# Recognition of a bacterial cold shock domain by a nanobody

The target is a bacterial cold shock domain-containing protein: MPHPGRERGLVKWFDRRKHYGFIVRAGKPEIYVHRSAIQGQRLPRPGDLVEFSVEESARGPAAVEVSLIATGAEAAA

The starting binder is a nanobody of 115 residues: EVQLVESGGGLVQAGESLRLSCAASGSLSNFLILGWYRQPPGKQREGVAAILLNGKLNYAESVKGRFAISKANAKNTVYLQMNSLRPEDTAVYYCKVDAPYSDYWGQGTQVTVSS

This is the structural model for those sequences.
């Protein structure tokens, strides 16, 4: 269960060299994530299930306090 | 809130097939992961198959080539086609829906495969 005030999405891609990527959301536009907003040492991989809060900025919404819930390989396998 | 009801379980002999259904009381258009899990006797629940929002299908190694997950959006139903069943596939099978703000579990359906 997601924590109150947070939502979940699936990592679309993450560029390790540029330190940013995007998370797809069900029924909403995909959302930007910077490495600095990701908790832990493991970098996001496509298909990871993540939980995050949304922070609004002049450049649009961004995912913050991003934590891994399950890797794509672990989702129902 | 979504309610999930599994059906299609039963007793079959090794080598036979079953198709499980998971009927959702609401739309499945807002899912992140649609999945089937199973709990074998005396063991912890384990993942079997999933459909991710990006369309990718995931399978446990032990069921690859034998099981196929699918969905029918018009019927709000998720399926698990189980072919070439083995005694070790004996378990209670559960469907699960991961949504952005909640997840939902069905109550389960028993599958028993005799040798």
């Amino acid at each position: 269960m997601p924590h109150p005030g947070r939502e979940r999405g699936l990592v679309k891609w993450f560029d390790r060299r540029k330190h940013y990527g995007f998370i797809v959301r069900a029924g909403k536009p995909e959302i930007y994530v910077h490495r600095s907003a990701i908790q832990g040492q493991r970098l996001p991989r496509p298909g990871d299930l993540v939980e995050f809060s949304v922070e609004e900025s002049a450049r649009g919404p961004a995912a913050v306090e991003v934590s891994l819930i399950a890797t794509g390989a672990e989702a129902a396998a | 809130e979504v309610q999930l009801v599994e059906s299609g379980g039963g007793l079959v002999q090794a080598g036979e097939s079953l198709r499980l259904s998971c009927a959702a009381s609401g739309s499945l258009s807002n899912f992140l992961i649609l999945g089937w899990y199973r709990q074998p006797p005396g063991k912890q629940r384990e993942g079997v198959a999933a459909i991710l929002l990006n369309g990718k299908l995931n399978y446990a190694e032990s069921v690859k080539g034998r099981f196929a997950i699918s969905k029918a959006n018009a019927k709000n139903t998720v399926y698990l086609q189980m072919n070439s069943l083995r005694p070790e596939d004996t378990a209670v099978y559960y469907c699960k829906v991961d949504a952005p703000y909640s997840d939902y579990w069905g109550q389960g359906t028993q599958v028993t495969v005799s040798s």

The site includes target strand residues E7 to L10 and L49, a loop bearing A26 and K28, the N-terminus and a C-terminal helix. At the outset, binder residues L32 and I33 of CDR1 rest on the strands, CDR2 reaches from the loop to the helix, and CDR3 runs alongside target E7 and R8. Residues are numbered sequentially along each chain, without an antibody numbering scheme.

All structures and effects on binding described here are computed, and none has been measured. Each variant is compared with the parent sequence, meaning the best design up to that point.

## 1. N58I

With N58I in CDR2, predicted binding is weaker. The binder's asparagine donates a hydrogen bond to the backbone of target G72 in the helix, which an isoleucine side chain cannot do. Losing that bond is a plausible cause, although the variant cannot be placed reliably enough to tell. The starting design remains the parent sequence.

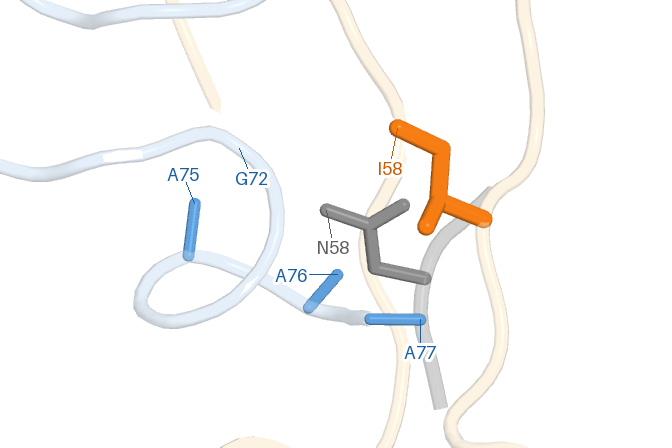
N58I beside target G72, A75, A76 and A77, with the old side chain in gray, the new one in orange and target residues in blue. Dashes in these pictures mark polar contacts in a single prediction; some don't hold up in repeat predictions, and the text doesn't count them.

## 2. N54D+D98L

The variant N54D+D98L is predicted to bind more tightly. In CDR3, D98 only grazes target R8, whereas leucine packs against both R8 and L49. Position 54 in CDR2 makes no persistent contact with either side chain. Binder A99 and S102 gain backbone hydrogen bonds to target R8, and binder Y101 gains a hydrogen bond to target E7, while binder I33 loses contact with target L10 and L49.

Leucine probably suits the nonpolar surface formed by L49 and the aliphatic stem of the arginine, but its effect cannot be separated from that of N54D. Both mutations are carried forward.

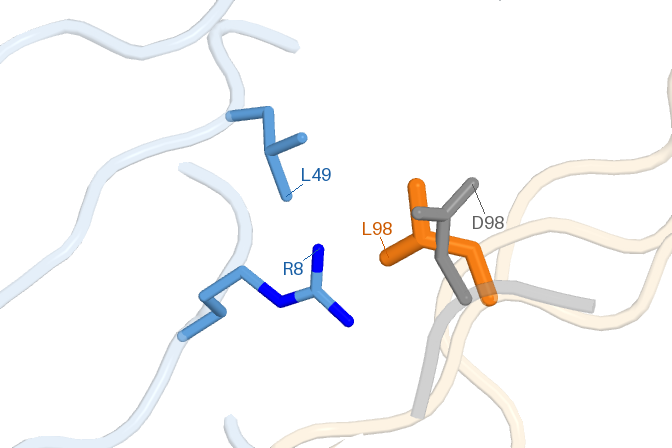
D98L with target R8 and L49.

## 3. L32D+L53Y

Combining L32D and L53Y greatly reduces predicted binding. In the parent sequence, binder L32 lies against target R8 and G9, and binder L53 against target V24 and A26. The variant has no dependable binding geometry. Burying a carboxylate at position 32 could be costly, as could fitting a ring at 53, and this pair alone does not distinguish the two. Neither is kept.

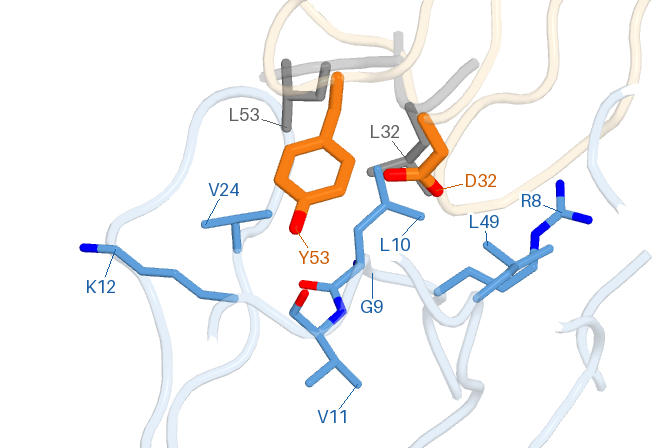
L32D+L53Y laid onto the parent's pose, with target R8 to K12, V24 and L49.

## 4. Y101M

Predicted affinity decreases with Y101M in CDR3. The tyrosine packs against target R6 and E7 and hydrogen bonds to E7 and K28, while methionine touches target P2 instead. The main-chain bond between binder P100 and target R8 disappears, as does the contact of binder I33 with target A75. A main-chain bond gained between binder V48 and target A76 apparently does not compensate. Tyrosine, whose ring and hydroxyl seem well matched to this charged patch, stays.

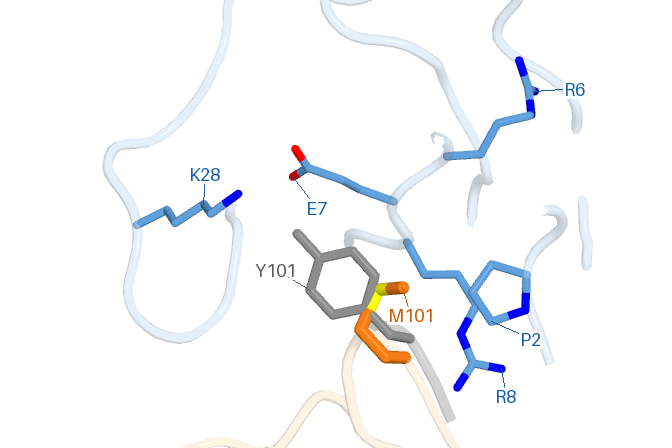
Y101M among target P2, R6, E7, R8 and K28.

## 5. L53Y

On its own, L53Y leaves predicted binding essentially unchanged. Tyrosine preserves the leucine's packing against target V24 and A26 and adds a hydrogen bond to the backbone of G27. Binder L32 also gains contact with target A26, and binder I33 with target L10. These additions bring no clear benefit, for reasons the contacts do not reveal, and the parent sequence keeps leucine. The tolerance for tyrosine points to L32D as the likely source of the loss in variant 3.

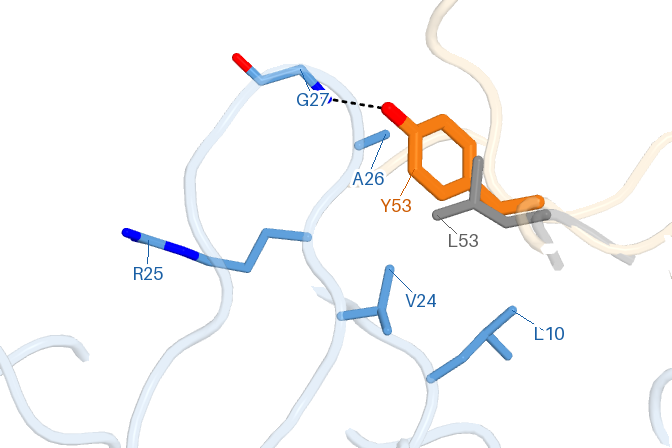
L53Y with target L10 and V24 to G27.

## 6. L32A

L32A scores far below the parent sequence. The CDR1 leucine covers target R8 and G9, and with alanine the model no longer settles on a convincing complex. Because glycine has no side chain, G9 probably leaves a shallow hollow that leucine can fill and a methyl group cannot. Alanine introduces no charge, so the loss of nonpolar bulk alone appears damaging. L32 is retained.

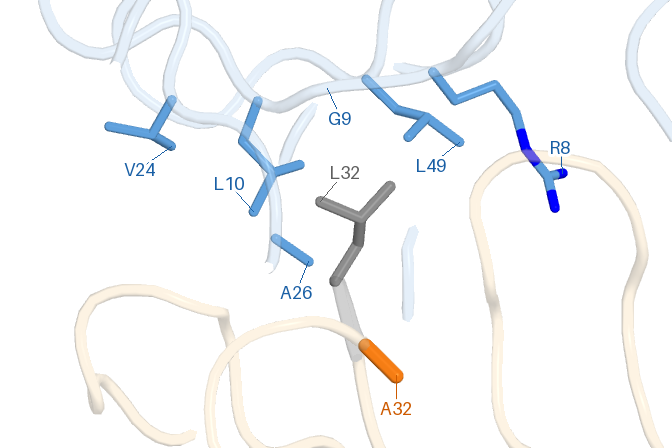
L32A superimposed on the parent's pose, near target R8, G9, L10, V24, A26 and L49.

## 7. P100R+D103Y

The CDR3 pair P100R+D103Y makes predicted binding much weaker. In the parent sequence, binder P100 packs against target A26 and shares a main-chain hydrogen bond with target R8, while binder D103 forms a salt bridge with that same arginine. The variant's placement is uncertain. Adding a positive charge and removing a negative one near R8 is likely to be unfavorable, though the share of each mutation is unknown. Both are discarded.

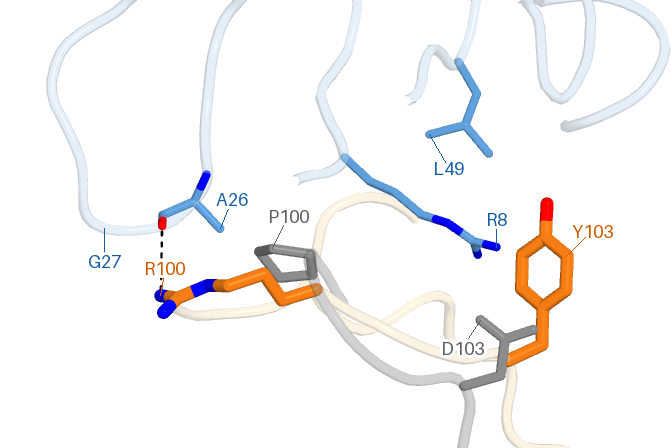
P100R+D103Y with target R8, A26, G27 and L49.

## 8. L53D+P100Y

For L53D+P100Y, predicted affinity decreases sharply. Both original binder residues touch target A26, with L53 also reaching V24 and P100 bonding to the backbone of R8. No trustworthy arrangement emerges for the variant. Aspartate may be ill suited to the nonpolar V24 and A26, and tyrosine lacks proline's restraint on the backbone, so either could be responsible. The parent sequence stands.

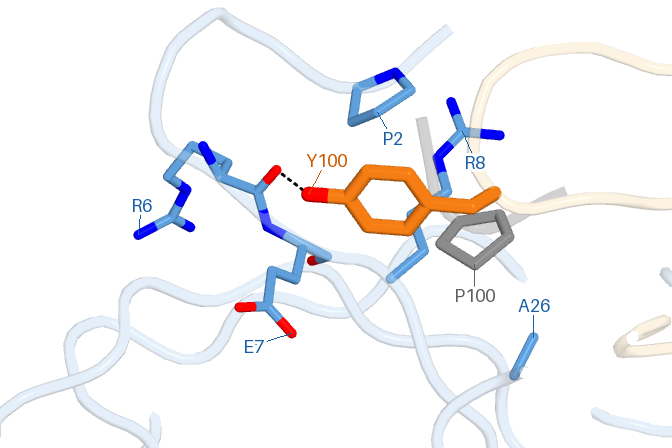
P100Y with target P2, R6, E7, R8 and A26.

## 9. D103H

The single mutation D103H strongly reduces predicted binding. It removes the carboxylate that pairs with target R8 and leaves the complex poorly defined. Histidine is polar but mostly neutral, which suggests that hydrogen-bonding ability is no substitute for negative charge here. Aspartate is kept, and its loss could by itself account for variant 7.

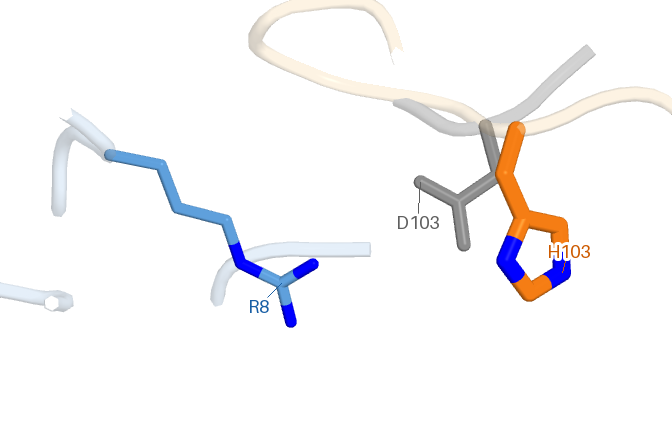
D103H beside target R8.

## 10. N30D+S102A

With N30D+S102A, predicted binding is improved. In CDR1, N30 brushes target A26 and G27, and aspartate brushes only A26. In CDR3, position 102 bonds to target R8 through its backbone, so the interaction survives removal of the serine hydroxyl. Elsewhere, binder L32 gains target A26, and binder I33 exchanges target A75 for L10.

The contacts at the mutated positions do not explain the gain. An extra negative charge near a basic surface or a subtle reseating of CDR1 may contribute, but neither mutation can be credited alone. Both enter the parent sequence.

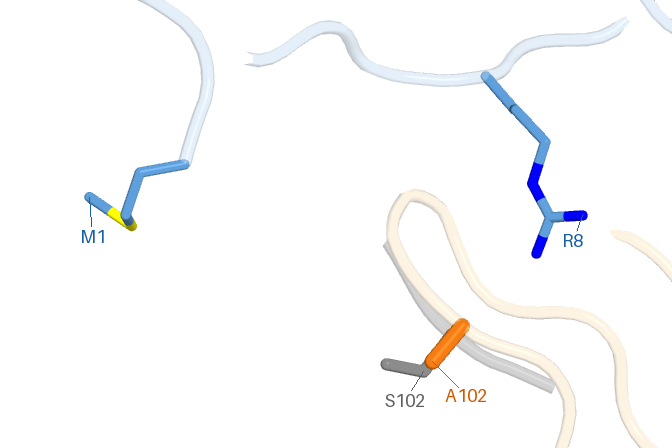
S102A with target M1 and R8.

## 11. L32R

The L32R variant is predicted to bind far more weakly. Binder L32 now nestles among target R8, G9, L10 and A26, whereas arginine yields no reliable pose. A long, cationic side chain would probably have to shed water to enter this patch and would sit close to the positive charge of R8. The mutation is dropped.

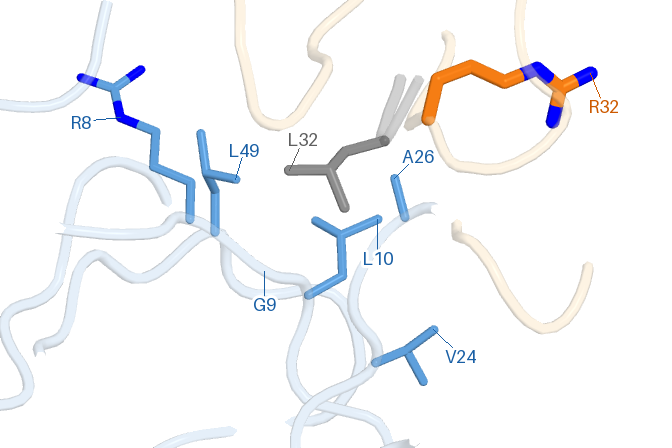
L32R among target R8, G9, L10, V24, A26 and L49.

## 12. D103I

Predicted binding is much weaker with D103I. Isoleucine cannot reproduce the salt bridge to target R8, and the binder's position becomes uncertain. A nonpolar replacement thus fares as poorly as the polar histidine, strengthening the inference that charge is what matters. D103 remains.

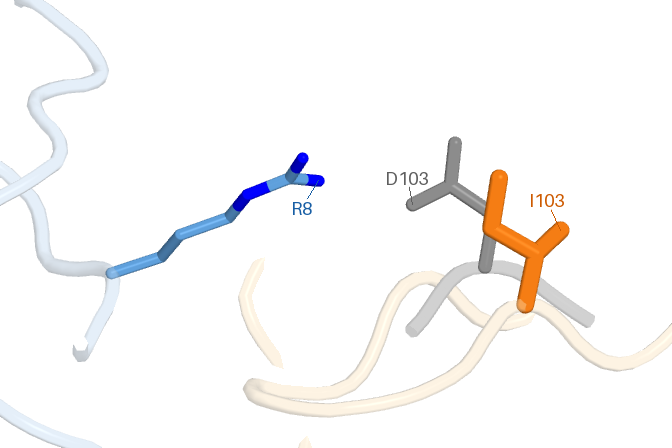
D103I next to target R8.

## 13. P100V

P100V causes a large decrease in predicted affinity. The proline contacts target A26 and the backbone of R8, and no secure pose is found with valine. Valine is similar in size and could in principle supply both the packing and the main-chain bond. Proline's advantage may therefore lie in its ring, which restricts the backbone and could hold CDR3 in shape. The parent sequence is unchanged.

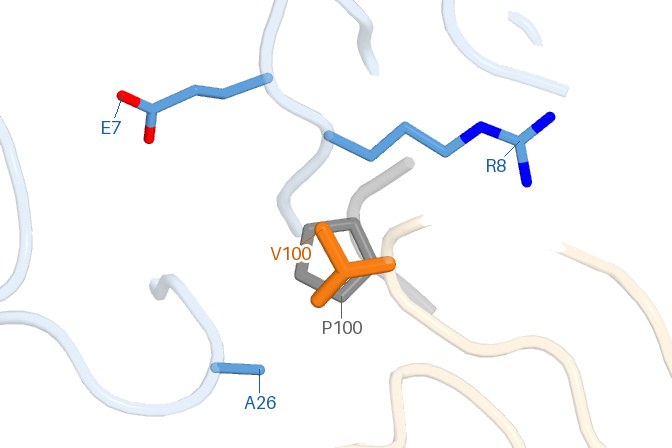
P100V with target E7, R8 and A26.

## 14. L32K+A99Q

Together, L32K and A99Q score far below the parent sequence. Binder L32 ordinarily fills the patch around target G9, and binder A99 makes a backbone hydrogen bond to target R8. The variant is too poorly defined to show new contacts. Lysine plausibly suffers the same penalty as arginine at position 32, although glutamine may add to the loss. Neither is adopted.

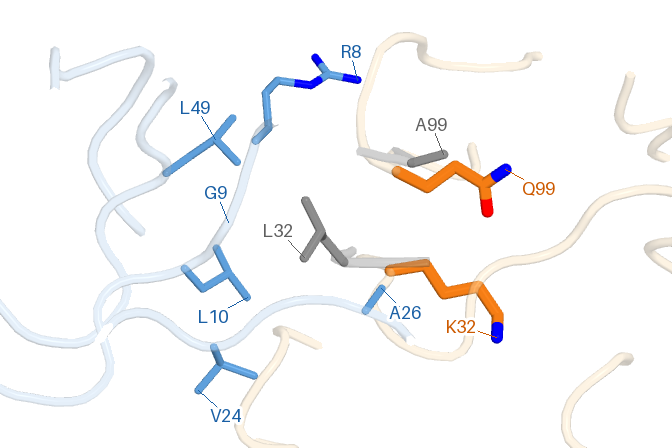
L32K+A99Q laid onto the parent's pose, with target R8, G9, L10, V24, A26 and L49.

## 15. A99Q

A99Q alone reduces predicted binding, less severely than the preceding pair. Glutamine keeps the backbone bond to target R8, but binder L32 loses target L10 and A26, and binder I33 also loses L10. The larger CDR3 side chain appears to disturb the seating of CDR1, so a mutation can preserve its own contact and still carry a cost elsewhere. Alanine stays.

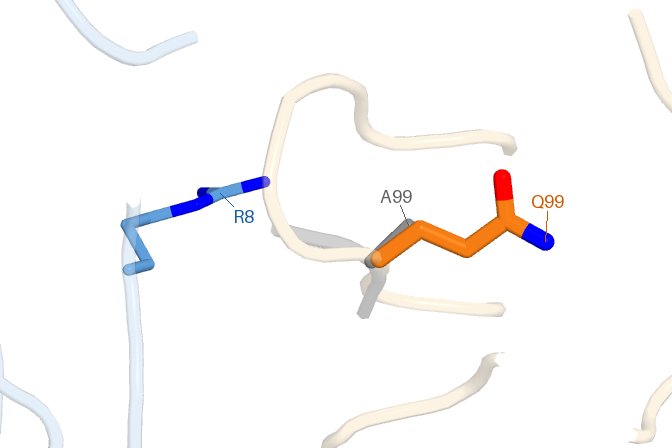
A99Q beside target R8.

## 16. L52G

With L52G in CDR2, predicted binding is stronger. Leucine packs against target L10, while glycine makes no lasting contact. Binder Y37 in the framework gains contact with target A77, and binder N58 loses its hydrogen bond to target G72.

These changes offer no simple explanation, though removing the side chain may let the surfaces settle together more favorably. The N58 bond appears dispensable in this setting, so its loss may not fully explain variant 1. L52G is carried forward.

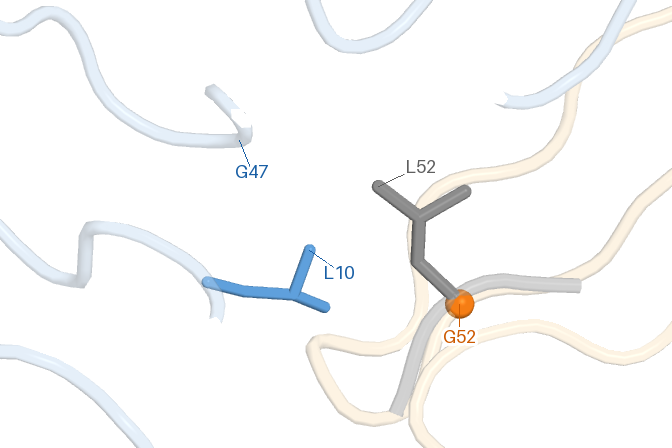
L52G with target L10 and G47.

## 17. L32Y+D54N

Predicted affinity decreases steeply for L32Y+D54N. In the current parent sequence, binder L32 contacts target R8, G9, L10 and A26, and binder D54 also rests against L10. The variant finds no convincing placement. Tyrosine may be too bulky at position 32, but the return to asparagine at 54 cannot be excluded as a cause. Both mutations are rejected.

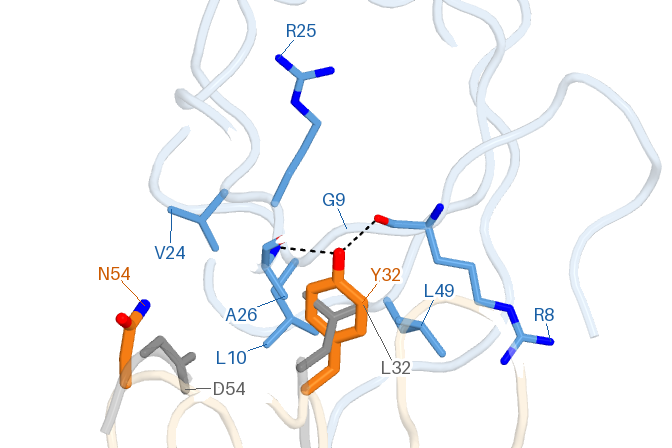
L32Y+D54N with target R8 to L10, V24 to A26 and L49.

## 18. L32F

L32F is predicted to bind much more weakly than the parent sequence. The leucine's fit against target R8, G9, L10 and A26 gives way to an ill-defined complex. Phenylalanine is also nonpolar, so the site seems to select for size and shape as well as hydrophobicity. The same constraint could explain the preceding variant. Leucine is kept.

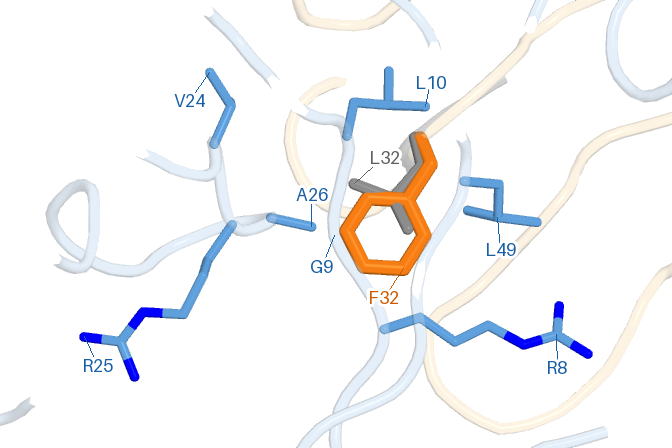
L32F among target R8 to L10, V24 to A26 and L49.

## The resulting design and the target's preferences

The best design is variant 16, which carries N30D+L52G+N54D+D98L+S102A and scores far above the starting nanobody, with a confidently modeled interface.

Its sequence is: EVQLVESGGGLVQAGESLRLSCAASGSLSDFLILGWYRQPPGKQREGVAAIGLDGKLNYAESVKGRFAISKANAKNTVYLQMNSLRPEDTAVYYCKVLAPYADYWGQGTQVTVSS

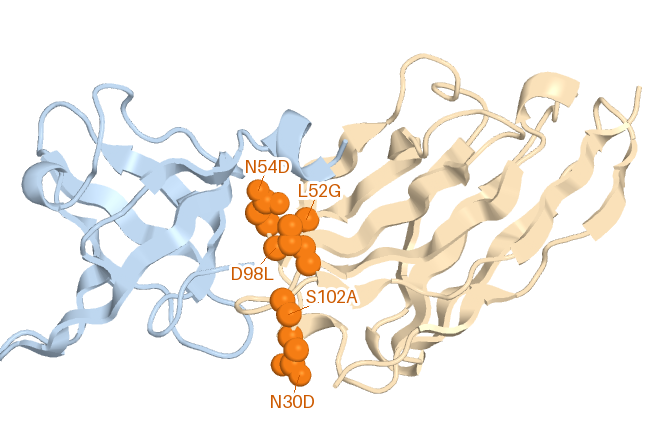
The whole final complex, with the target in pale blue, the binder in pale orange and side chains that differ from the start as orange spheres.

The predictions favor a binder whose CDR3 engages target R8 in several ways. Binder D103 supplies the opposite charge, L98 packs against R8 and the neighboring L49, and A99, P100 and A102 bond to R8 through their backbones. Among the residues tried, the preference is for a small alanine at 99, proline at 100, and tyrosine at 101 to meet target R6, E7 and K28.

The other apparent anchor is binder L32, on the patch around target G9, where smaller, charged and aromatic replacements all greatly reduce predicted binding. CDR2 allows more latitude. Position 53 accepts leucine or tyrosine against target V24 and A26, glycine is favored over leucine at 52, and asparagine over isoleucine at 58. Binder I33, Y37, A50 and N58 complete the interface along target A75 to A77.

The changes to avoid, according to these models, are replacing the binder's leucine at 32, removing its negative charge at 103 and giving up its proline at 100.